# Mutating a minibinder against a Prevotellaceae endonuclease domain

The target is an endonuclease domain-containing protein from Prevotellaceae.

Target sequence: MSDERTGHTADAFAYKLLRERAREMRKRATSAEKVLWQKLRERPLNAKFLRQHIIGDYIVDFFAYEQRLVIEVDGSYHDSPEQRERDLQRDDYLRKKNYQILRFTNEDVIYHTKDVLQTIKEYLIKNL

Starting binder: MTKEERLEAFEAKAAAYAERLARERGLELIDYEVQELGDGSEDSDDFVVVFDLFSGDTLLTVYVTPDTDLSQ

Predicted complex (target, then binder):
């Protein structure tokens, strides 16, 4: 399977740095990321997920590449205006490229895992 | 063969495919990653190799699994 994209490419050196960062993030997964990965590796609705995948200039937490579904697991406290603006820019970029985005807090993933998985399954069905 | 030997053989085939695709498209293969999709058991060959091919502002991301038709 291939996914050709244009108009947003980091240069080759910037991309290598992002890849090295992505490798480190996979090694140092948070507790919430570990909990969710344990469920996603079971392939809900036969979907194949990657972890810490590069899309454009961003590293996304989880990605179903056949369904173009991005899943972000963030802490519950993204209250600074600067962080909210960065999140909005990231979301806008991804949606313009026809990715769907689900965002959960760490608390959602750890304490409401079944609800999180149900939501993910609903979105996977939409992208079938 | 051991799982490690099977993975190395698969990576070599996948890399040859990606290099050929890069030549055909005028792209450069910069790097790749391997992620395990399954449970990691010795009997599981459930891998994906992700290749990123670049030229200027063009990116082609190629996902290769053991089931991918590499003859194209």
């Amino acid at each position: 399977m291939s996914d050709e994209r244009t108009g947003h490419t980091a240069d080759a050196f910037a991309y290598k740095l992002l890849r090295e960062r992505a490798r480190e993030m996979r090694k140092r997964a948070t507790s919430a990321e570990k909990v969710l990965w344990q469920k996603l590796r079971e392939r809900p609705l036969n979907a194949k997920f990657l972890r810490q995948h590069i899309i454009g200039d961003y590293i996304v937490d989880f990605f179903a590449y056949e369904q173009r579904l991005v899943i972000e697991v963030d802490g519950s406290y993204h209250d600074s205006p600067e962080q909210r603006e960065r999140d909005l820019q990231r979301d806008d970029y991804l949606r313009k490229k026809n990715y769907q985005i689900l965002r959960f807090t760490n608390e959602d993933v750890i304490y409401h895992t079944k609800d999180v998985l149900q939501t993910i399954k609903e979105y996977l069905i939409k992208n079938l | 063969m051991t799982k490690e030997e099977r993975l190395e053989a698969f990576e070599a085939k996948a890399a040859a495919y990606a290099e050929r695709l890069a030549r055909e498209r005028g792209l450069e293969l910069i790097d790749y990653e391997v992620q395990e999709l399954g449970d990691g058991s010795e009997d599981s060959d459930d891998f994906v190799v992700v290749f990123d091919l670049f030229s200027g502002d063009t990116l082609l991301t190629v996902y290769v699994t053991p089931d991918t038709d590499l003859s194209q």

Every structure and effect described here is a computer prediction, judged where the two proteins meet, rather than a measurement.

## The binder's strands and connecting loops

We begin with the binder mutations Ile30Thr/Asp46Glu/Tyr63Trp, and the modelled interface deteriorates. Positions 30 and 63 lie in the first and third strands, and 46 in a loop. Neither this variant nor its parent, the starting design, docks reliably, so we have no contacts to explain the decline.

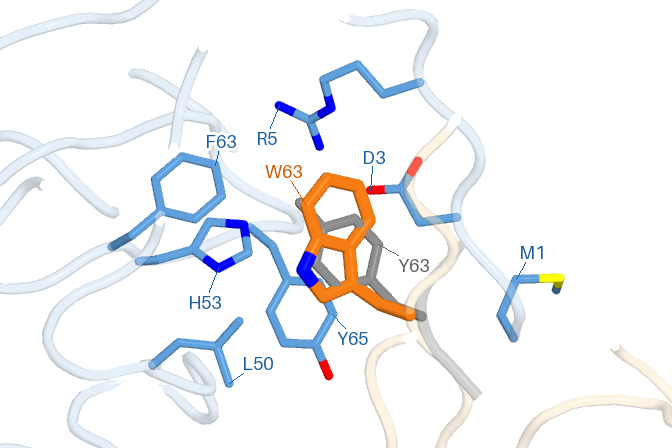
Tyr63Trp, with the old side chain gray, the new one orange, and target residues including Leu50, His53 and Tyr65 blue. The close-ups each come from a single predicted structure, whose polar contacts are dashed; the description keeps to bonds found in a majority of the models.

Round 2, Asp46Ser/Tyr63Leu, is less likely to bind, by the model. The binder gives up a negative charge in the loop and an aromatic ring on the strand. Its placement remains uncertain, and we cannot say which loss matters.

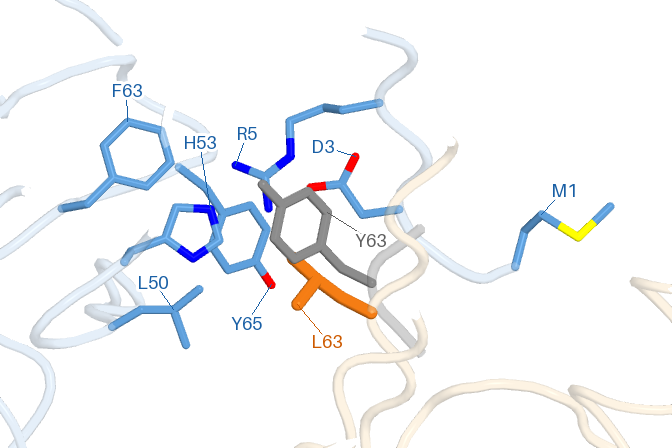
Tyr63Leu, shown with target Leu50, His53, Phe63 and Tyr65.

With Gly40Leu/Asp52Glu in round 3, predicted affinity is about unchanged. Here we do get some contacts: binder Glu52, on the second strand, lies against target Tyr15 and hydrogen-bonds to it, while Leu40 in the binder's loop finds no consistent partner. That is not enough to replace the parent.

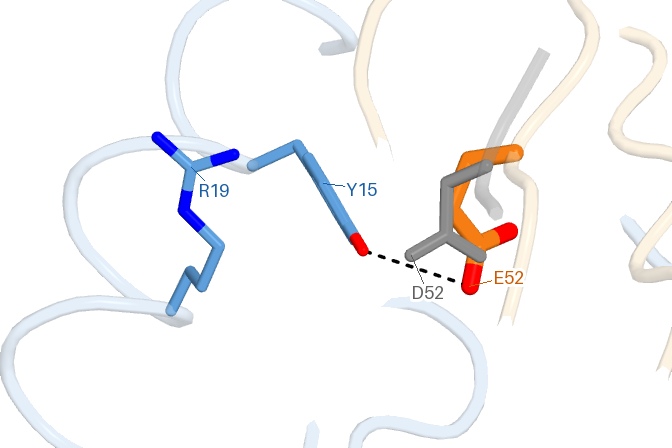
Asp52Glu, shown with target Tyr15 and Arg19.

Round 4 brings Leu37Tyr/Tyr63Val, and predicted affinity is lower. The binder's loop gains an aromatic ring as its third strand loses one. Without a dependable docking, the cause stays open.

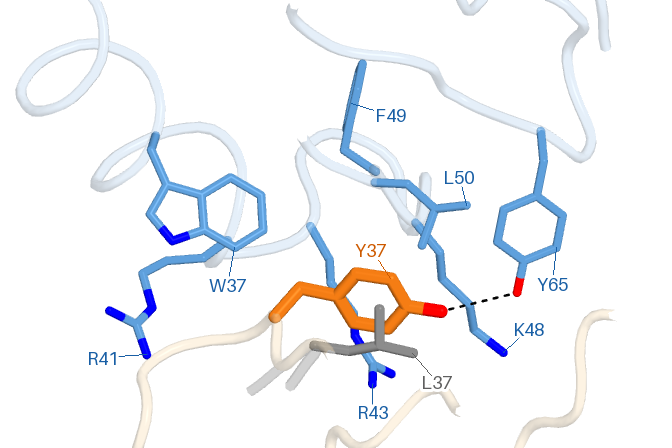
Leu37Tyr, with target Trp37, Lys48, Leu50 and Tyr65 around it.

In round 5, Ile30Gln/Leu37Met/Leu59Val leaves the modelled interface about level with the parent's. Binder Gln30 touches target Ala12, and the flexible Met37 rests against target Lys48, Leu50 and Tyr65. Binder Val59, on the third strand, meets target Gly7 and forms a hydrogen bond between their backbones. These contacts bring no overall gain, so the parent stays.

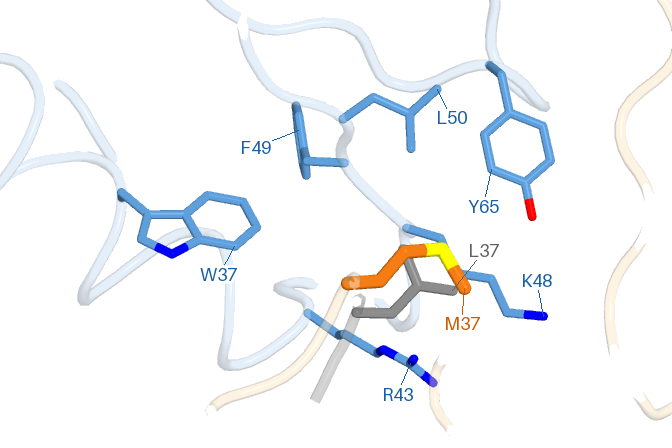
Leu37Met, shown with target Lys48, Phe49, Leu50 and Tyr65.

Round 6, Arg25Val/Gln35Glu/Leu60Tyr, makes the binder less likely to bind, by the model. It removes a positive charge from the helix, adds a negative one to the first strand and enlarges a side chain on the third. The model cannot place this variant with confidence either.

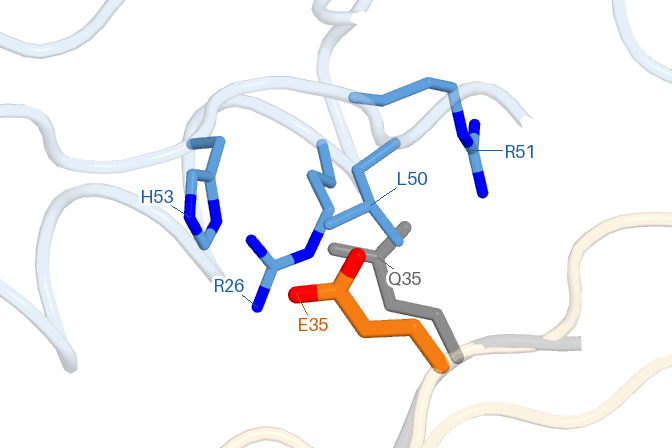
Gln35Glu, shown with target Arg26, Leu50, Arg51 and His53.

For Arg25Ile/Gly56Ser/Leu59Asp, in round 7, predicted affinity hardly moves. A helix arginine turns hydrophobic, a loop glycine gains a side chain and a strand leucine turns acidic. Since the docking is still unresolved, this says little about what those positions tolerate.

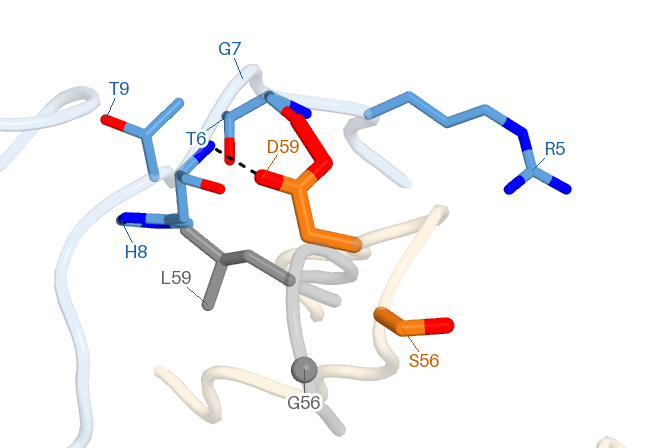
Leu59Asp and Gly56Ser, shown with the target stretch from Arg5 to Thr9.

The modelled interface deteriorates with round 8's Asp46Arg/Thr65Tyr. Both mutations fall in binder loops, one reversing a charge and the other adding a bulky ring. There are no trustworthy contacts to account for the result.

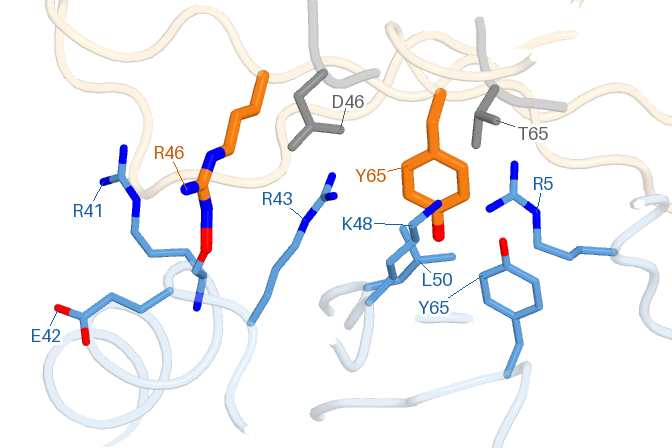
Thr65Tyr and Asp46Arg, with target Arg41, Arg43, Lys48 and Tyr65.

Round 9 is Asp57Ile/Val62Ala, and it lowers predicted affinity. Making a loop hydrophobic and trimming a strand residue could affect the binder's own fold, but with no settled position on the target, that is conjecture.

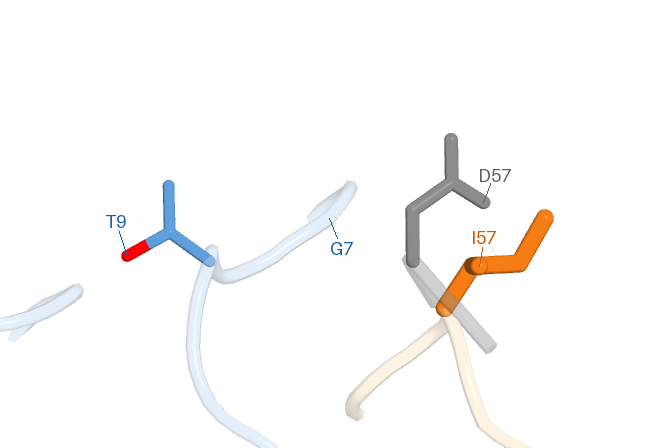
Asp57Ile, shown with target Gly7 and Thr9.

Asp31Trp/Tyr63Trp, round 10, is less likely to bind, by the model. Large indole rings on the first and third strands leave the docking undetermined. Every replacement of binder Tyr63 so far has accompanied a decline, although always alongside another mutation.

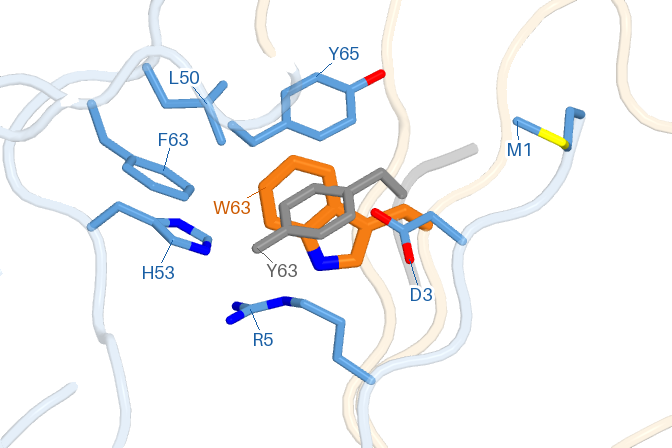
Tyr63Trp, shown with target Asp3, Leu50, His53 and Tyr65.

## Around target Lys48, Leu50 and Tyr65

In round 11 we have Leu37Val/Gly38Ala, and the modelled interface improves. Where the parent had no reliable placement, this binder loop now has defined partners. Binder Val37 leans on target Lys48. Binder Ala38 nestles against target Trp37, Leu40 and Arg41, and its backbone hydrogen-bonds to that of target Phe49.

Why might this work? Alanine adds a small nonpolar surface and restricts the backbone more than glycine does, which may help hold the loop in position. The two mutations arrive together, so they share the credit, and both go into the new parent.

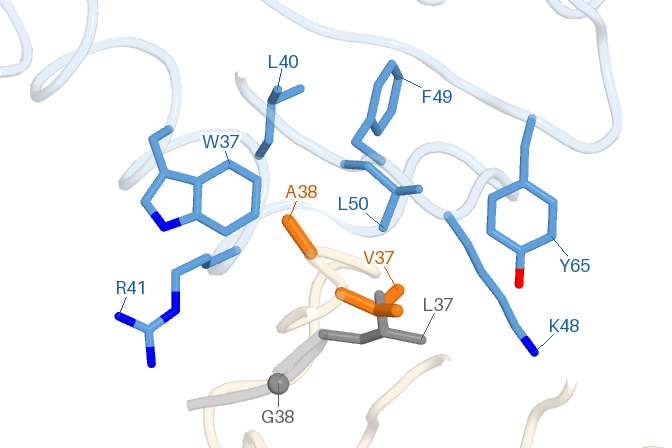
Leu37Val and Gly38Ala, with target Trp37, Leu40, Arg41, Lys48 and Phe49.

Round 12, Val37Trp/Asp52Tyr/Leu59Tyr, leaves predicted affinity much as it was. Binder Trp37 reaches beyond target Lys48 to Arg43, Phe49 and Tyr65, and hydrogen-bonds to the Phe49 backbone. Binder Tyr59 leaves target Tyr15 for target Gly7, His8, Thr9 and Gly56, making hydrogen bonds to the backbones of both glycines. Elsewhere, binder Asp31 gains a hydrogen bond to target Tyr15, and binder Asp46 pairs with target Arg43.

There are costs, too. Binder Tyr52 still touches target Tyr15, but loses the aspartate's hydrogen bond to it and its salt bridge with target Arg19. Binder Glu36 loses its salt bridge with target Arg41, and both it and Ala38 part from target Trp37. The bigger rings seem to trade one set of contacts for another, and the parent stays.

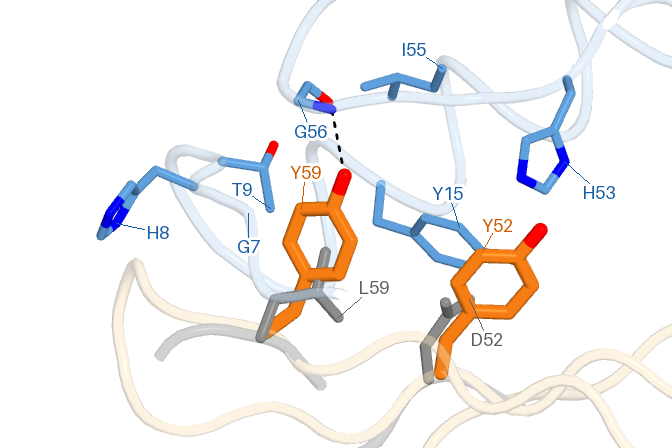
Leu59Tyr and Asp52Tyr, shown with target Gly7, His8, Thr9, Tyr15 and Gly56.

With Ser44Ala/Tyr63Asp in round 13, the modelled interface deteriorates, and the docking becomes uncertain again. In the parent, the binder's loop residue Ser44 only grazes target Arg41. Binder Tyr63, though, lies against target Leu50, His53 and Tyr65 and hydrogen-bonds to His53. A short, charged aspartate cannot supply that broad surface, so losing the tyrosine is the likelier cause.

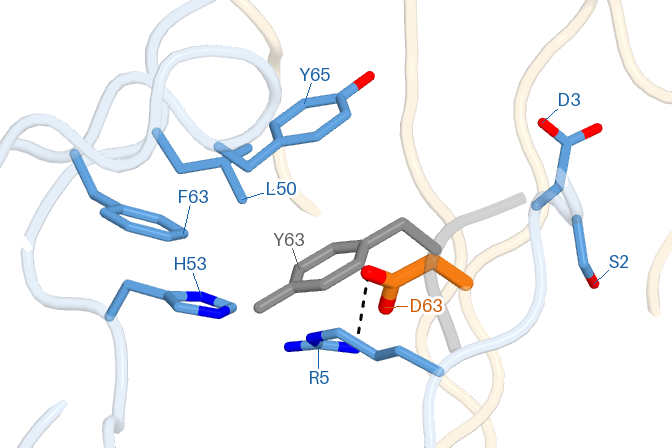
Tyr63Asp, with target Leu50, His53, Phe63 and Tyr65.

Round 14 introduces Ser55Arg/Thr65Glu, and predicted affinity is higher. Binder position 55, on the second strand, has no steady partner before or after. The binder's Thr65 only brushed target Lys48 and Tyr65, whereas Glu65 lies along that lysine, forms a salt bridge with it and hydrogen-bonds to the tyrosine.

The glutamate's reach and charge plausibly outweigh repulsion from nearby target Glu66. Further off, binder Glu33 gains a salt bridge with target Arg19, and binder Phe54 meets target Asp11. We carry both mutations forward.

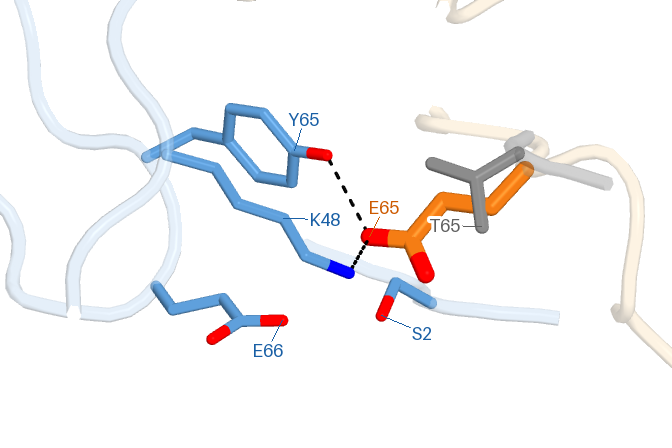
Thr65Glu, shown with target Lys48, Tyr65 and Glu66.

## Around the target's Tyr15 helix

Lys13Arg/Asp39Asn/Asp52Ala, round 15, is more likely to bind, by the model. Arg13 in the binder's helix has no lasting target contact, just like the lysine before it. Binder Asn39 skims target Leu40, Pro44, Ala47 and Lys48, as the aspartate did. Binder Ala52 keeps touching target Tyr15 but gives up the hydrogen bond. Binder Glu33 also loses its salt bridge with target Arg19, and binder Gln35 comes away from target Leu50.

So the contacts do not explain the gain. Removing acidic groups might make the surface cheaper to strip of water, but that is an inference. All three mutations enter the parent.

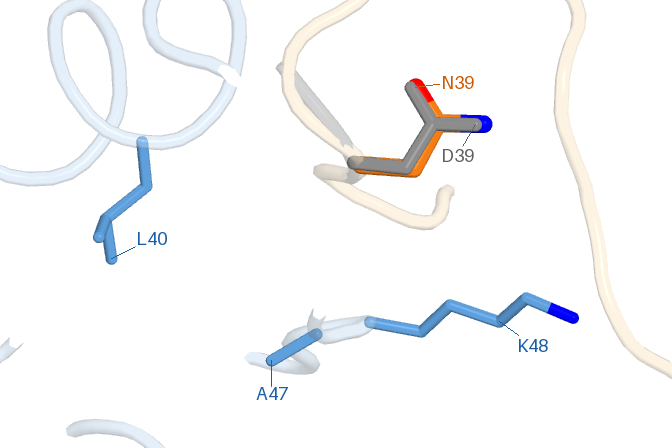
Asp39Asn, shown with target Leu40, Ala47 and Lys48.

The modelled interface improves with Ala15Val/Asp46Ser/Phe54Ala in round 16. Binder positions 15 and 46 make no regular target contact in either design. On the second strand, binder Phe54 lay against target Asp11, Ala12 and Tyr15, while Ala54 touches only target Ala10.

Meanwhile, binder Ile30 gains contact with target Tyr15. Removing the ring may let the neighbouring strand settle against the target helix, though no variant tests that alone. This becomes the parent.

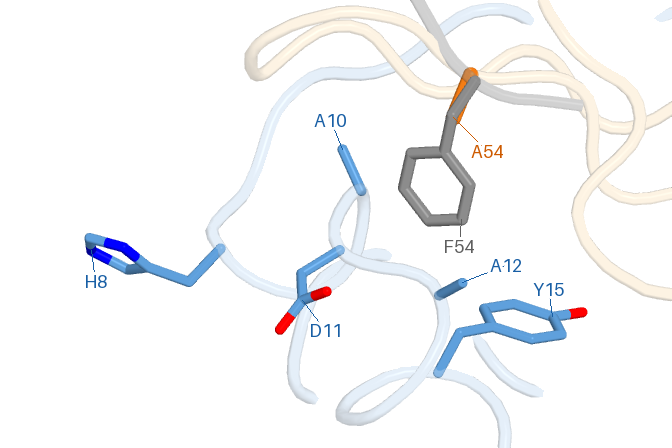
Phe54Ala, with target Ala10, Asp11, Ala12 and Tyr15.

After Thr61Ile/Thr68Asp in round 17, the binder is about as likely to bind as before, by the model. Binder Thr61, on the third strand, had a backbone hydrogen bond with target Asp3, and Ile61 instead touches target Tyr15. Binder Asp68 brings a previously unengaged loop position against target Met1 and hydrogen-bonds to its backbone, while binder Leu60 loses contact with target Asp3. Gains and losses appear to cancel, and we keep the parent.

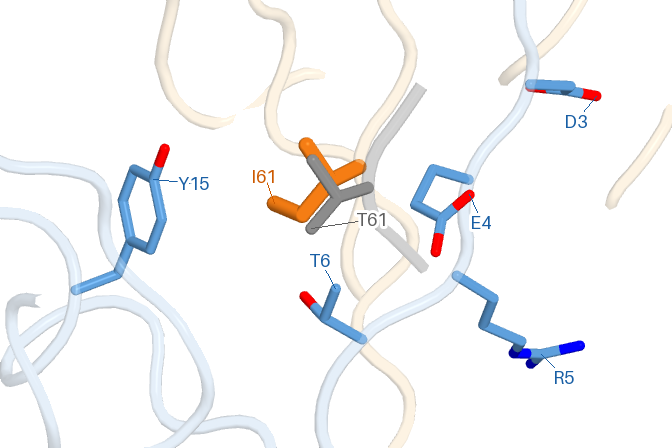
Thr61Ile, shown with target Asp3, Glu4, Arg5 and Tyr15.

## The binder's first strand and the long loop after it

Round 18 is Ile30Ala/Gly40Ser, and predicted affinity is far lower. Binder Ile30 rested on target Ala12 and Tyr15, but the small alanine only just reaches target Ala12 and Lys16. Binder Gly40 made backbone hydrogen bonds with target Leu40 and Arg41. Ser40 moves to the target stretch from Pro44 to Ala47, bonding to the backbones of Asn46 and Ala47.

Other contacts go as well: binder Ser41 loses its backbone bond with target Arg41, and binder Ala54 and Leu60 part from target Ala10 and Asp3, respectively. Binder Glu65 gains packing against target Tyr65, but this does not compensate. Lost hydrophobic contact and a displaced loop could each contribute to the decline.

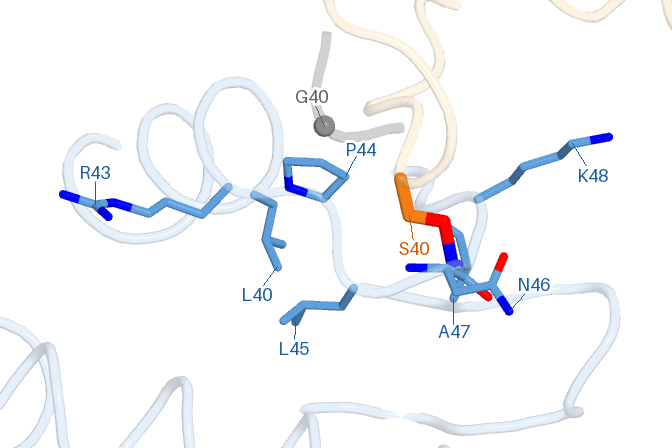
Gly40Ser, with target Leu40, Pro44, Leu45, Asn46 and Ala47.

With Val34Leu/Ser44Val/Ser71Thr in round 19, the modelled interface improves. None of these binder positions, one in the first strand and two in loops, has a steady target contact before or after, so the effect is probably indirect. Binder Glu36, Val37 and Asn39 gain packing against target Arg41, Leu50 and Lys48, respectively, while binder Gly40 and Ser41 lose their backbone bonds to the target.

Those bonds are therefore dispensable here, which hints that their loss alone does not explain round 18. All three mutations are kept.

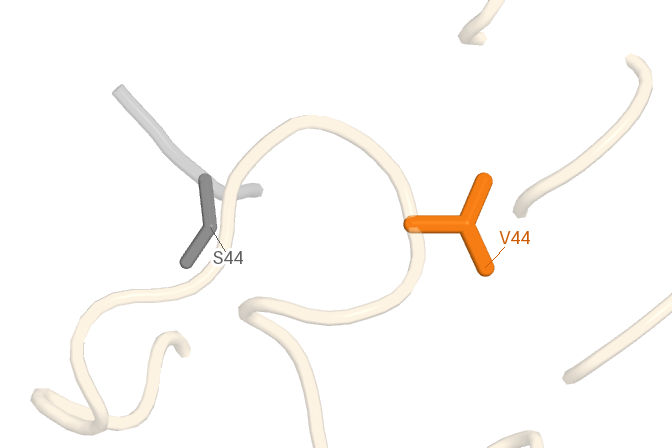
Ser44Val, with the old binder overlaid on the new pose and no target residue near enough to draw.

## The whole interface

The round 19 design is the best overall. Its predicted affinity is far higher than the starting design's, and the model now places it on the target with confidence.

Final binder: MTKEERLEAFEARAVAYAERLARERGLELIDYELQEVANGSEDVDSFVVVFALARGDTLLTVYVEPDTDLTQ

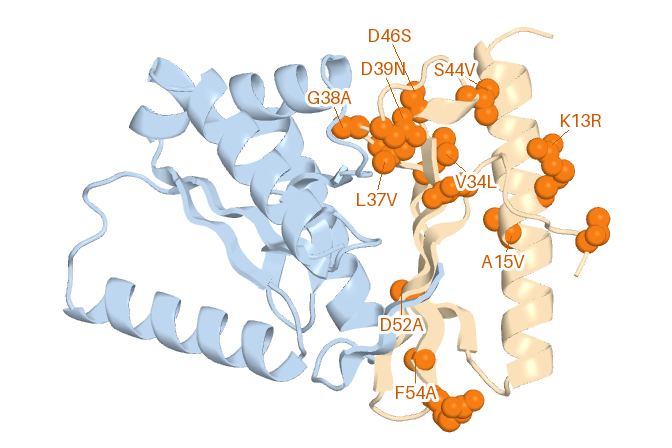
The whole final complex, with the target pale blue, the binder pale orange and side chains that differ from the start as orange spheres.

So what does this target want? Around target Tyr15, the predictions favor nonpolar binder side chains: Ile30, Ala52 and Leu59, with a small alanine at 54. Alongside them, they favor acids facing the target's arginines, with binder Asp31 pairing with Arg19, Glu33 with Arg23 and Arg26, and Glu36 with Arg41. At the edge, binder Asp57 makes a backbone bond with target Gly7, while Thr58 and Leu60 rest on target Glu4 and Ser2.

Around target Lys48 and Leu50, the predictions favor a compact binder loop, with Val37 and Asn39 against the lysine and Ala38 close enough for a backbone bond to target Phe49. Binder position 63 suits a tyrosine, whose ring covers target Leu50, His53 and Tyr65 and which also hydrogen-bonds to the histidine. Binder position 65 suits a glutamate that reaches target Lys48 and Tyr65.

The predictions argue against replacing binder Tyr63, against shrinking Ile30 together with changing Gly40, and against adding large aromatic rings merely to cover more surface. Each of these lessons comes from combined mutations, so the evidence is firmer for the overall pattern than for any single residue.